The target is a SLAP domain-containing protein from Bacillaceae: MQKLQFEASWEQAIAIKDRELITDIFQNSKVGDGQSIRLEPIWEAMNYKGEILITVLIHNFTDTELTFQNQKLTYIEKESIIAEHIFTVPKLIIKPISSTPWTFIFPIESLIRKEICGNGQLEMETKHL

The starting binder has 63 residues: QLPPRELEDALLVIERNGNELAVFENEDGTLTVYAPKEEDRAFAYIIGKQALAQKEAEEEAQQ

Backbone model:
């Protein structure tokens, strides 16, 4: 069965309230609707430097490890592409049949729009449809 | 609590639940976190570690 797993720094430091929130999101998540990977929104923000921070619960529904090497991600709010960036995150490995939270930080140069309104989606570039 | 350093030197300055959080990278590679509540400090610490990892990875990619 799908397991909720935290990367080491998350596991070490996560506050009880945040763990409960993420666990609840995980428990209420729909099991695969044909997707192999789903990035479920948790939280979004903009920092002082104008970078966009997108926190998602990463669902790996496959039987292979998911990694992020030269992986394009696009943050979209309804009809607008807000930011787009190619991520390489060696520390982030999502085990088979596992869900793991992570925050992706879109640098200033990746921004297409300067402001966020919330309720957006993070999309992975699909390879080999 | 006021951070001992200029905010423009911070690794992160973000708002969460109406509270301002700041994270600084120290010379020894550790993080100093300023936040009004412990739960926000934990969150800021986690995100700070991710920001460092991303910064390092992106610097290695620039060749």
């Amino acid at each position: 069965m799908q397991k909720l797993q935290f990367e080491a720094s998350w596991e070490q430091a996560i506050a009880i309230k945040d763990r409960e929130l993420i666990t609840d999101i995980f428990q209420n998540s729909k099991v695969g609707d044909g997707q192999s990977i789903r990035l479920e929104p948790i939280w979004e923000a903009m920092n002082y430097k104008g970078e966009i921070l997108i926190t998602v619960l990463i669902h790996n529904f496959t039987d292979t490890e998911l990694t992020f090497q030269n992986q394009k991600l696009t943050y979209i709010e309804k009809e607008s592409i807000i930011a787009e960036h190619i991520f390489t995150v060696p520390k982030l490995i999502i085990k088979p049949i596992s869900s793991t939270p992570w925050t992706f930080i879109f640098p200033i140069e990746s921004l297409i729009r300067k402001e966020i309104c919330g309720n957006g989606q993070l999309e992975m570039e699909t390879k080999h449809l | 609590q006021l951070p001992p350093r200029e905010l423009e030197d911070a690794l992160l300055v973000i708002e969460r639940n109406g509270n301002e959080l700041a994270v600084f990278e120290n010379e020894d590679g550790t993080l100093t976190v300023y936040a009004p509540k412990e739960e926000d400090r934990a969150f800021a610490y986690i995100i700070g570690k991710q920001a460092l990892a991303q910064k390092e990875a992106e610097e290695e990619a620039q060749q």

At the site, the binder's first strand runs beside target N47 and Y48. Its helix stretches from target K17 and W43, past W10, A13 and T103, to I105 and P90. All structures and outcomes here come from prediction and may not reflect real binding. Each design is compared with the reference, the best so far, which begins as the starting binder.

## A57G and E58V

Would you expect A57G and E58V to help this binder engage the target? No, predicted engagement seems unaffected, and the reference stays. Near the binder's C-terminus, A57 rests against target P90 and E58 hydrogen bonds to target H85. Glycine and valine only graze the surface, while binder E56 gains a salt bridge to target K91. Either the lost contacts matter little or the new one compensates.

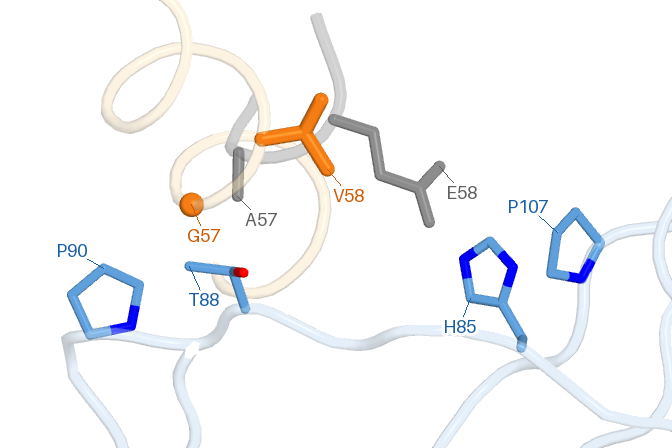
A57G and E58V near target H85, T88 and P90, with old side chains gray, new ones orange and target residues blue. Each close-up shows one of several predicted models, with close polar atoms joined by dashes; a bond that most other predictions lack is treated as absent in the text.

## L7V and I46R

Is the interaction likely to be reinforced by L7V and I46R? No, it is likely undermined, and the model cannot place the binder reliably. Loop residue L7 only brushes target Y48, but helix residue I46 nestles against target W10, A13 and I14. A charge on that hydrophobic patch is the likelier problem, though the swaps are not separated.

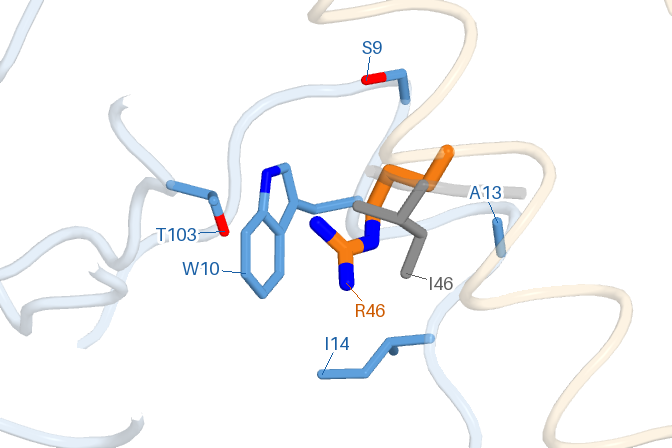
I46R beside target W10, A13 and I14.

## A53E

What happens to binding in the A53E variant? It likely goes up, and this design becomes the reference. On the binder's helix, alanine hardly reaches target K91, whereas the longer, negative glutamate forms a salt bridge with it, a plausible source of the gain. Binder V13 also adds a backbone hydrogen bond to target N47.

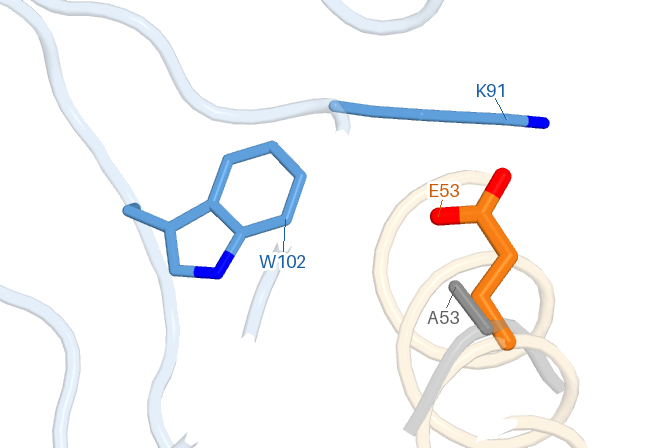
A53E with target K91 and W102.

## R16V and E39L

Would you expect R16V and E39L to improve engagement? No, they should hinder it severely, and the binder's position becomes uncertain. In the reference, strand residue R16 pairs with target D18, and helix residue E39 lies just within reach of target K17. Hydrophobic replacements offer neither target charge a partner, which may explain the drop.

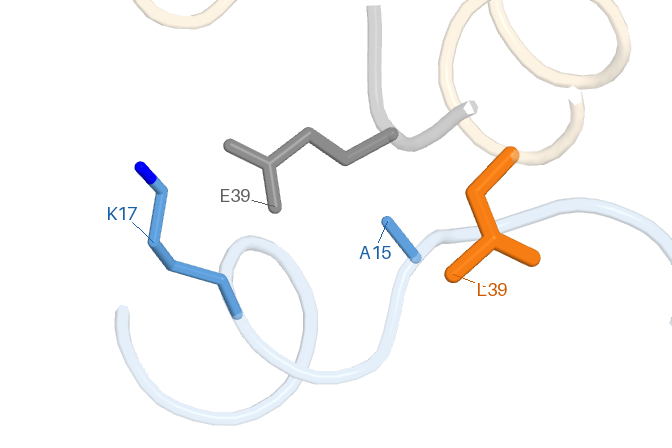
E39L near target A15 and K17.

## E15L and F43E

Are E15L and F43E likely to reinforce the interaction? No, they likely undermine it badly, leaving no dependable model of the complex. Strand residue E15 only skims target W43, while helix residue F43 presses against it. Trading an aromatic ring for a carboxylate beside tryptophan seems the costlier half of the pair.

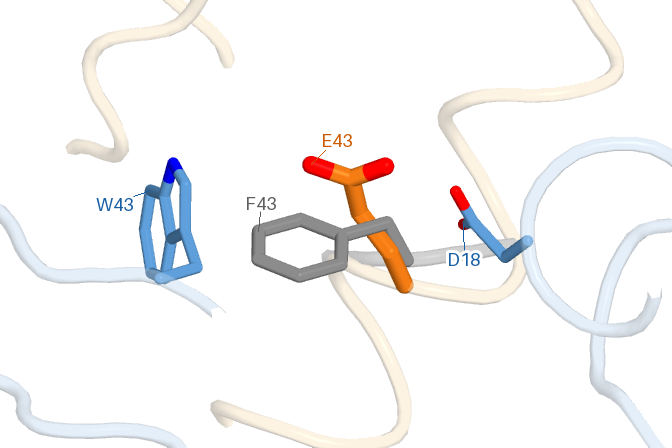
F43E near target D18 and W43, with the variant laid onto the earlier design's pose.

## I14V and Q54E

What happens to binding with I14V and Q54E? It likely goes down. On the binder's strand, valine keeps isoleucine's contacts with target N47 and L53 but trades W43 for A45. On the helix, Q54 hydrogen bonds to the backbone of target I105, a bond that disappears with glutamate, perhaps because it lacks glutamine's amide donor. The hydrogen bonds from binder V13 to target N47 and binder E58 to target H85 go too.

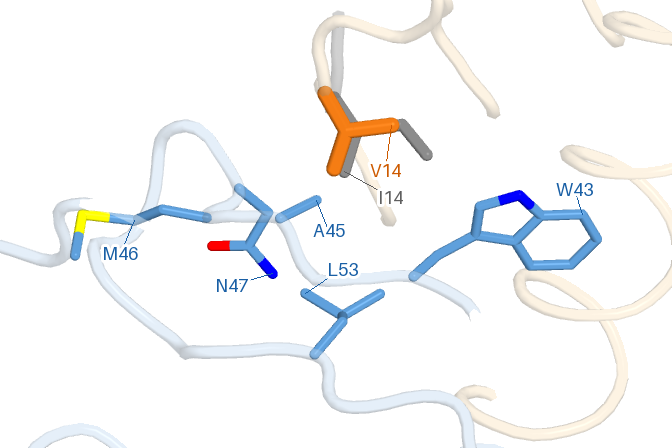
I14V among target W43, A45, N47 and L53.

## Q50N

Would you expect Q50N to help the binder engage? No, engagement seems unaffected in the prediction, so the swap is set aside. The shorter amide on the binder's helix still touches target W102 and hydrogen bonds to the backbone of T103. It adds a hydrogen bond to target W10, and binder A51, A57 and E58 settle against the target. Extra contacts evidently do not guarantee a better design.

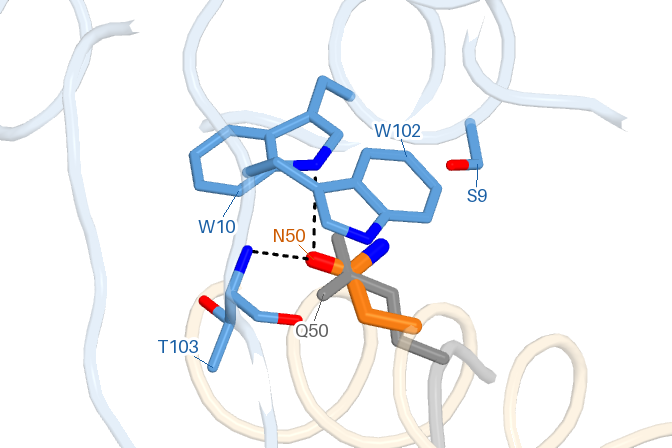
Q50N with target W10, W102 and T103.

## L11W

Is the interaction likely to be reinforced by L11W? No, it is likely much weakened, with no trustworthy placement of the binder. L11, on the binder's strand, only lightly touches target N47, K49 and E51, so its contacts do not explain the loss. Tryptophan's bulk may crowd the strand or disturb the binder's own fold.

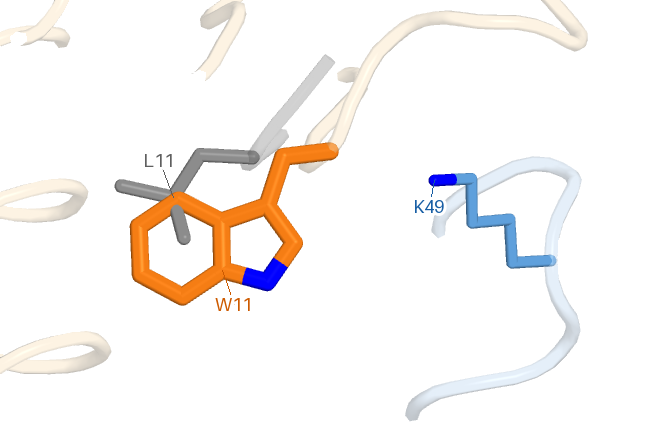
L11W beside target K49.

## I14Q and I47R

What becomes of binding with I14Q and I47R? It likely falls sharply, and the model no longer settles on a complex. Binder I14 lies against target W43, N47 and L53, and binder I47 against target T103. Glutamine makes the first spot polar and arginine brings length and charge to the second, so either could be responsible.

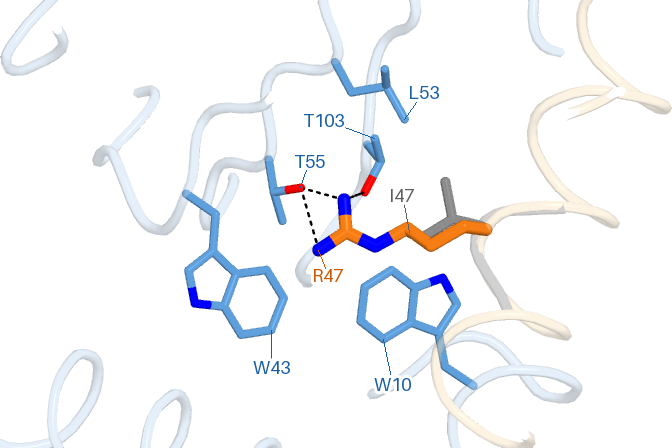
I47R among target W43, L53, T55 and T103.

## E20V and I46M

Would you expect E20V and I46M to aid engagement? No, they should hinder it. On the binder's second strand, valine gives up E20's hydrogen bond and packing with target Y48. Methionine at 46 keeps target W10 and A13 but loses target I14, suggesting that shape matters as well as hydrophobicity. Binder R16 also ends up near the like-charged target K17, and binder V13 loses its bond to target N47.

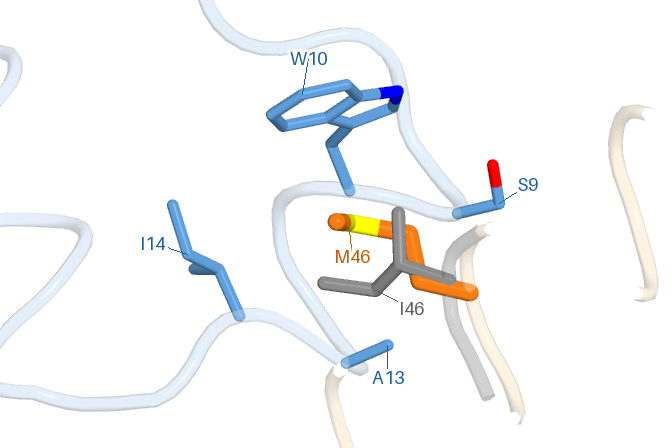
I46M against target W10, A13 and I14.

## I14L and I46P

Are I14L and I46P likely to strengthen the interaction? No, they likely weaken it. Leucine on the binder's strand keeps target N47 and L53 but lets go of W43. Proline, like methionine before it, misses target I14, and it may also strain the helix because it has no backbone NH. A regained salt bridge between binder E39 and target K17 does not make up the difference.

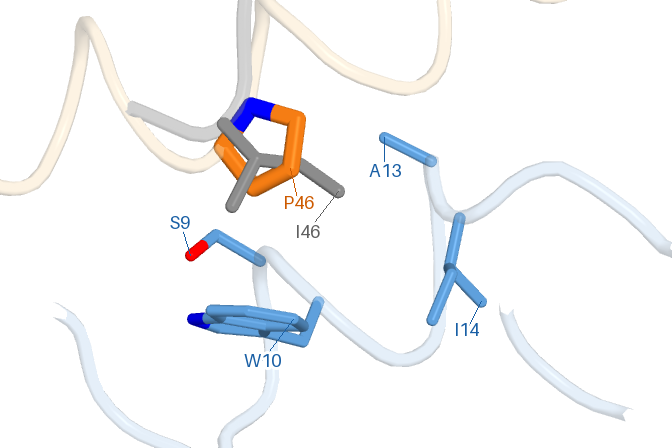
I46P near target W10, A13 and I14.

## I14E and E53N

What happens to binding in the variant with I14E and E53N? It likely drops steeply, and the predicted arrangement is unreliable. Glutamate brings charge to binder position 14, beside target W43 and L53, while neutral asparagine cannot keep E53's salt bridge to target K91. Since the starting binder docks without that bridge, I14E is the stronger suspect.

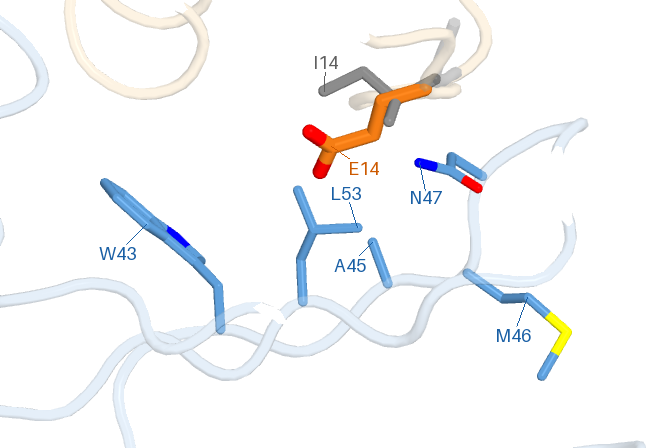
I14E among target W43, N47 and L53.

## E8K and F43L

Would you expect E8K and F43L to help engagement? No, they should hinder it, although the contacts barely change. Binder position 8 remains at the fringe, now setting a positive charge near target K49. Leucine at binder position 43 still meets target W43, but may cover it less well than a flat ring does.

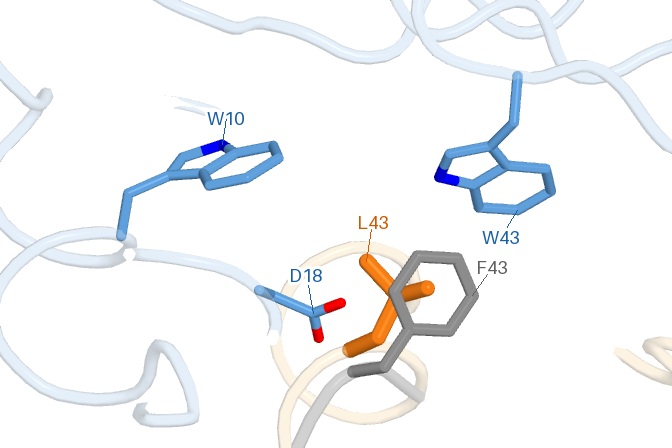
F43L with target W10, D18 and W43.

## I47Q and Q50N

Is the interaction likely to be reinforced by I47Q and Q50N? Yes, it is likely reinforced, and both swaps enter the reference. Binder Q47 keeps isoleucine's packing against target T103 and adds a hydrogen bond to it. Binder N50 again bonds to target W10 and the T103 backbone, while binder K49 and A57 gain contact with target S9 and P90, respectively. Because Q50N alone changes little, the gain points to I47Q, at least in the company of N50.

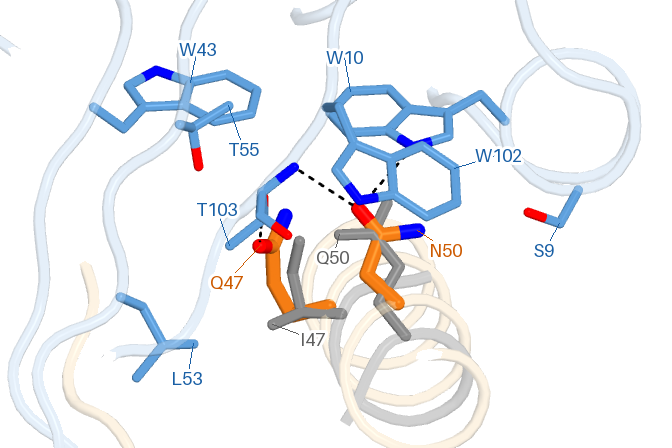
I47Q and Q50N around target W10, W102 and T103.

## L12K and I14L

What do L12K and I14L do to binding? It likely goes far down, with the binder's placement left in doubt. Both binder strand residues lean on target N47 and L53. The earlier design containing I14L still docks, so suspicion falls on lysine's charge at this partly hydrophobic spot, though the two designs differ elsewhere too.

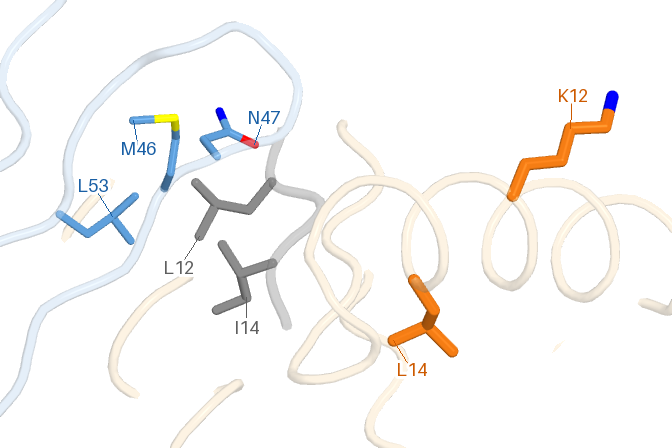
L12K and I14L near target M46, N47 and L53, with the variant laid onto the earlier design's pose.

## A51R and Q54R

Would you expect A51R and Q54R to help the binder engage? No, they should hinder it greatly, and no convincing complex emerges. Binder A51 sits at the edge of target I105, while binder Q54 lies against target F87 and I105 and bonds to the latter's backbone. Two long, positive side chains a helical turn apart probably suit this hydrophobic surface poorly.

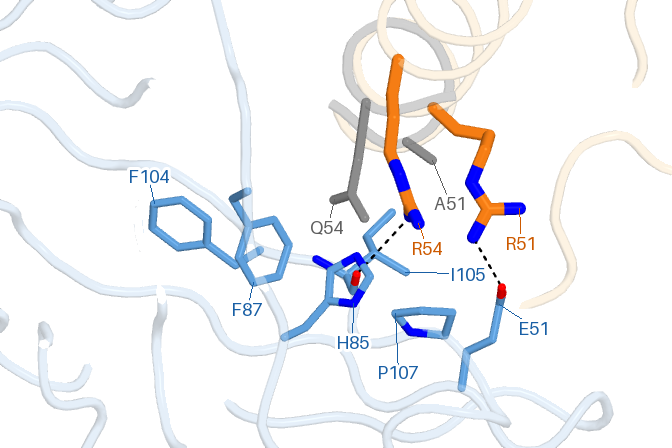
A51R and Q54R near target H85, F87 and I105.

## F43Y and Y45F

Are F43Y and Y45F likely to reinforce the interaction? Yes, they likely do, and this design becomes the reference. Both rings on the binder's helix keep their partners, Y43 with target W43 and F45 with target A13. The gains lie elsewhere: binder A10 and L11 form backbone hydrogen bonds with target Y48 and N47, respectively, and binder I14 reaches target A45. The binder may sit slightly differently, but the contacts do not show which swap matters.

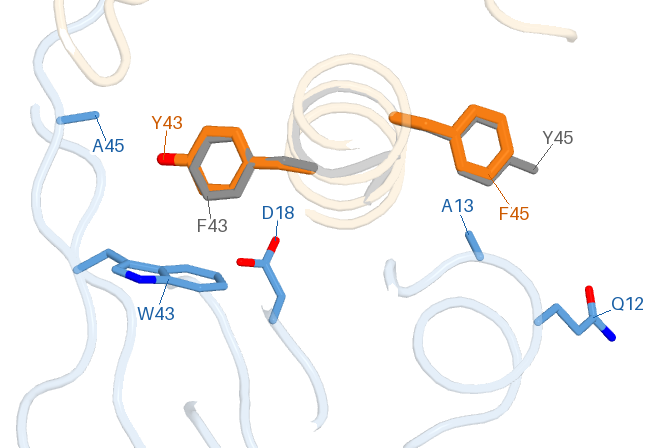
F43Y and Y45F with target A13, D18 and W43.

## A51S and E53F

What happens to binding with A51S and E53F? It likely stays put, and so does the reference. Serine touches target I105 just as alanine does. Binder E53 now lies against target K91 without a clear salt bridge, and phenylalanine keeps that contact while adding target W102. Binder L11 loses its bond to target N47, so gains and losses may cancel.

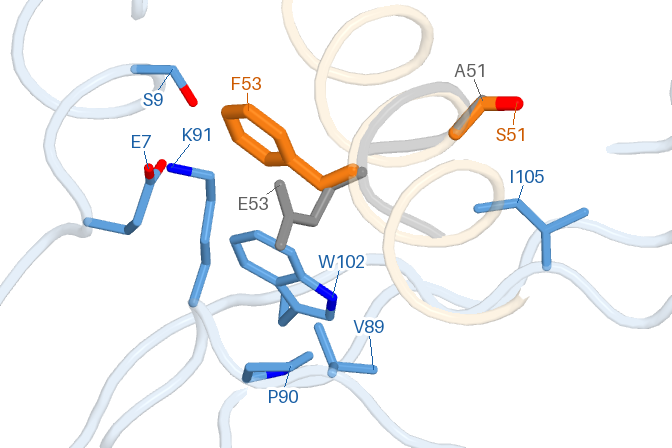
A51S and E53F near target K91, W102 and I105.

## R16V and E53F

Would you expect R16V and E53F to improve engagement? No, they should hinder it. Binder F53 again meets target K91 and W102, but V16 has no lasting contact to replace the salt bridge with target D18. Binder Q47 gains a hydrogen bond to target T55, yet the strand-side contacts that arrived with F43Y and Y45F vanish. As E53F is tolerated alongside A51S, R16V is the likelier cause.

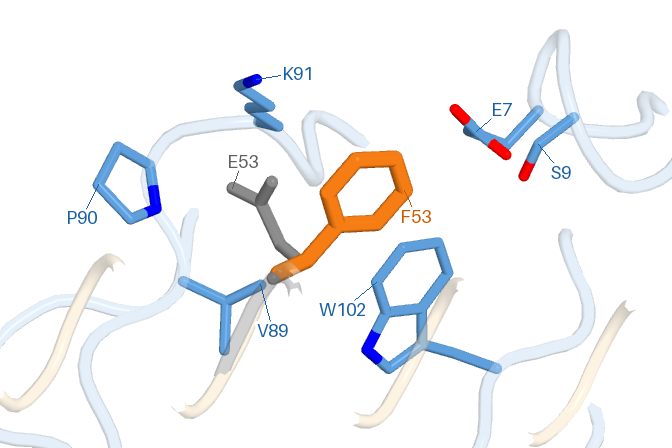
E53F with target K91 and W102.

## What this target wants

The best design carries F43Y, Y45F, I47Q, Q50N and A53E. Its interface is modelled with confidence, and it is predicted to bind far better than the start: QLPPRELEDALLVIERNGNELAVFENEDGTLTVYAPKEEDRAYAFIQGKNALEQKEAEEEAQQ

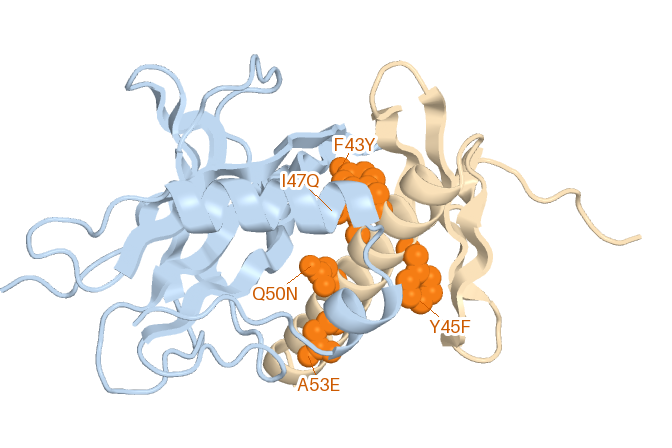
The final complex, with the target pale blue, the binder pale orange and side chains that differ from the start as orange spheres.

The predictions favor a binder strand whose backbone hydrogen bonds to target N47 and Y48, with hydrophobic L12 and I14 against target L53 and a positive R16 facing target D18. On the binder's helix, they favor an aromatic ring at 43 for target W43, and isoleucine at 46 for target W10, A13 and I14. Neutral amides suit 47, 50 and 54, where they can both pack and hydrogen bond around target T103 and I105. Beside target K91, glutamate at binder position 53 improves on alanine, and phenylalanine seems tolerated. Binder positions 57 and 58 look forgiving.

The predictions disfavor tryptophan at binder position 11. With less certainty, since the swaps come in pairs, they also argue against replacing binder I14, R16 or I46, and against charge at binder positions 12, 14, 43, 46, 47, 51 and 54.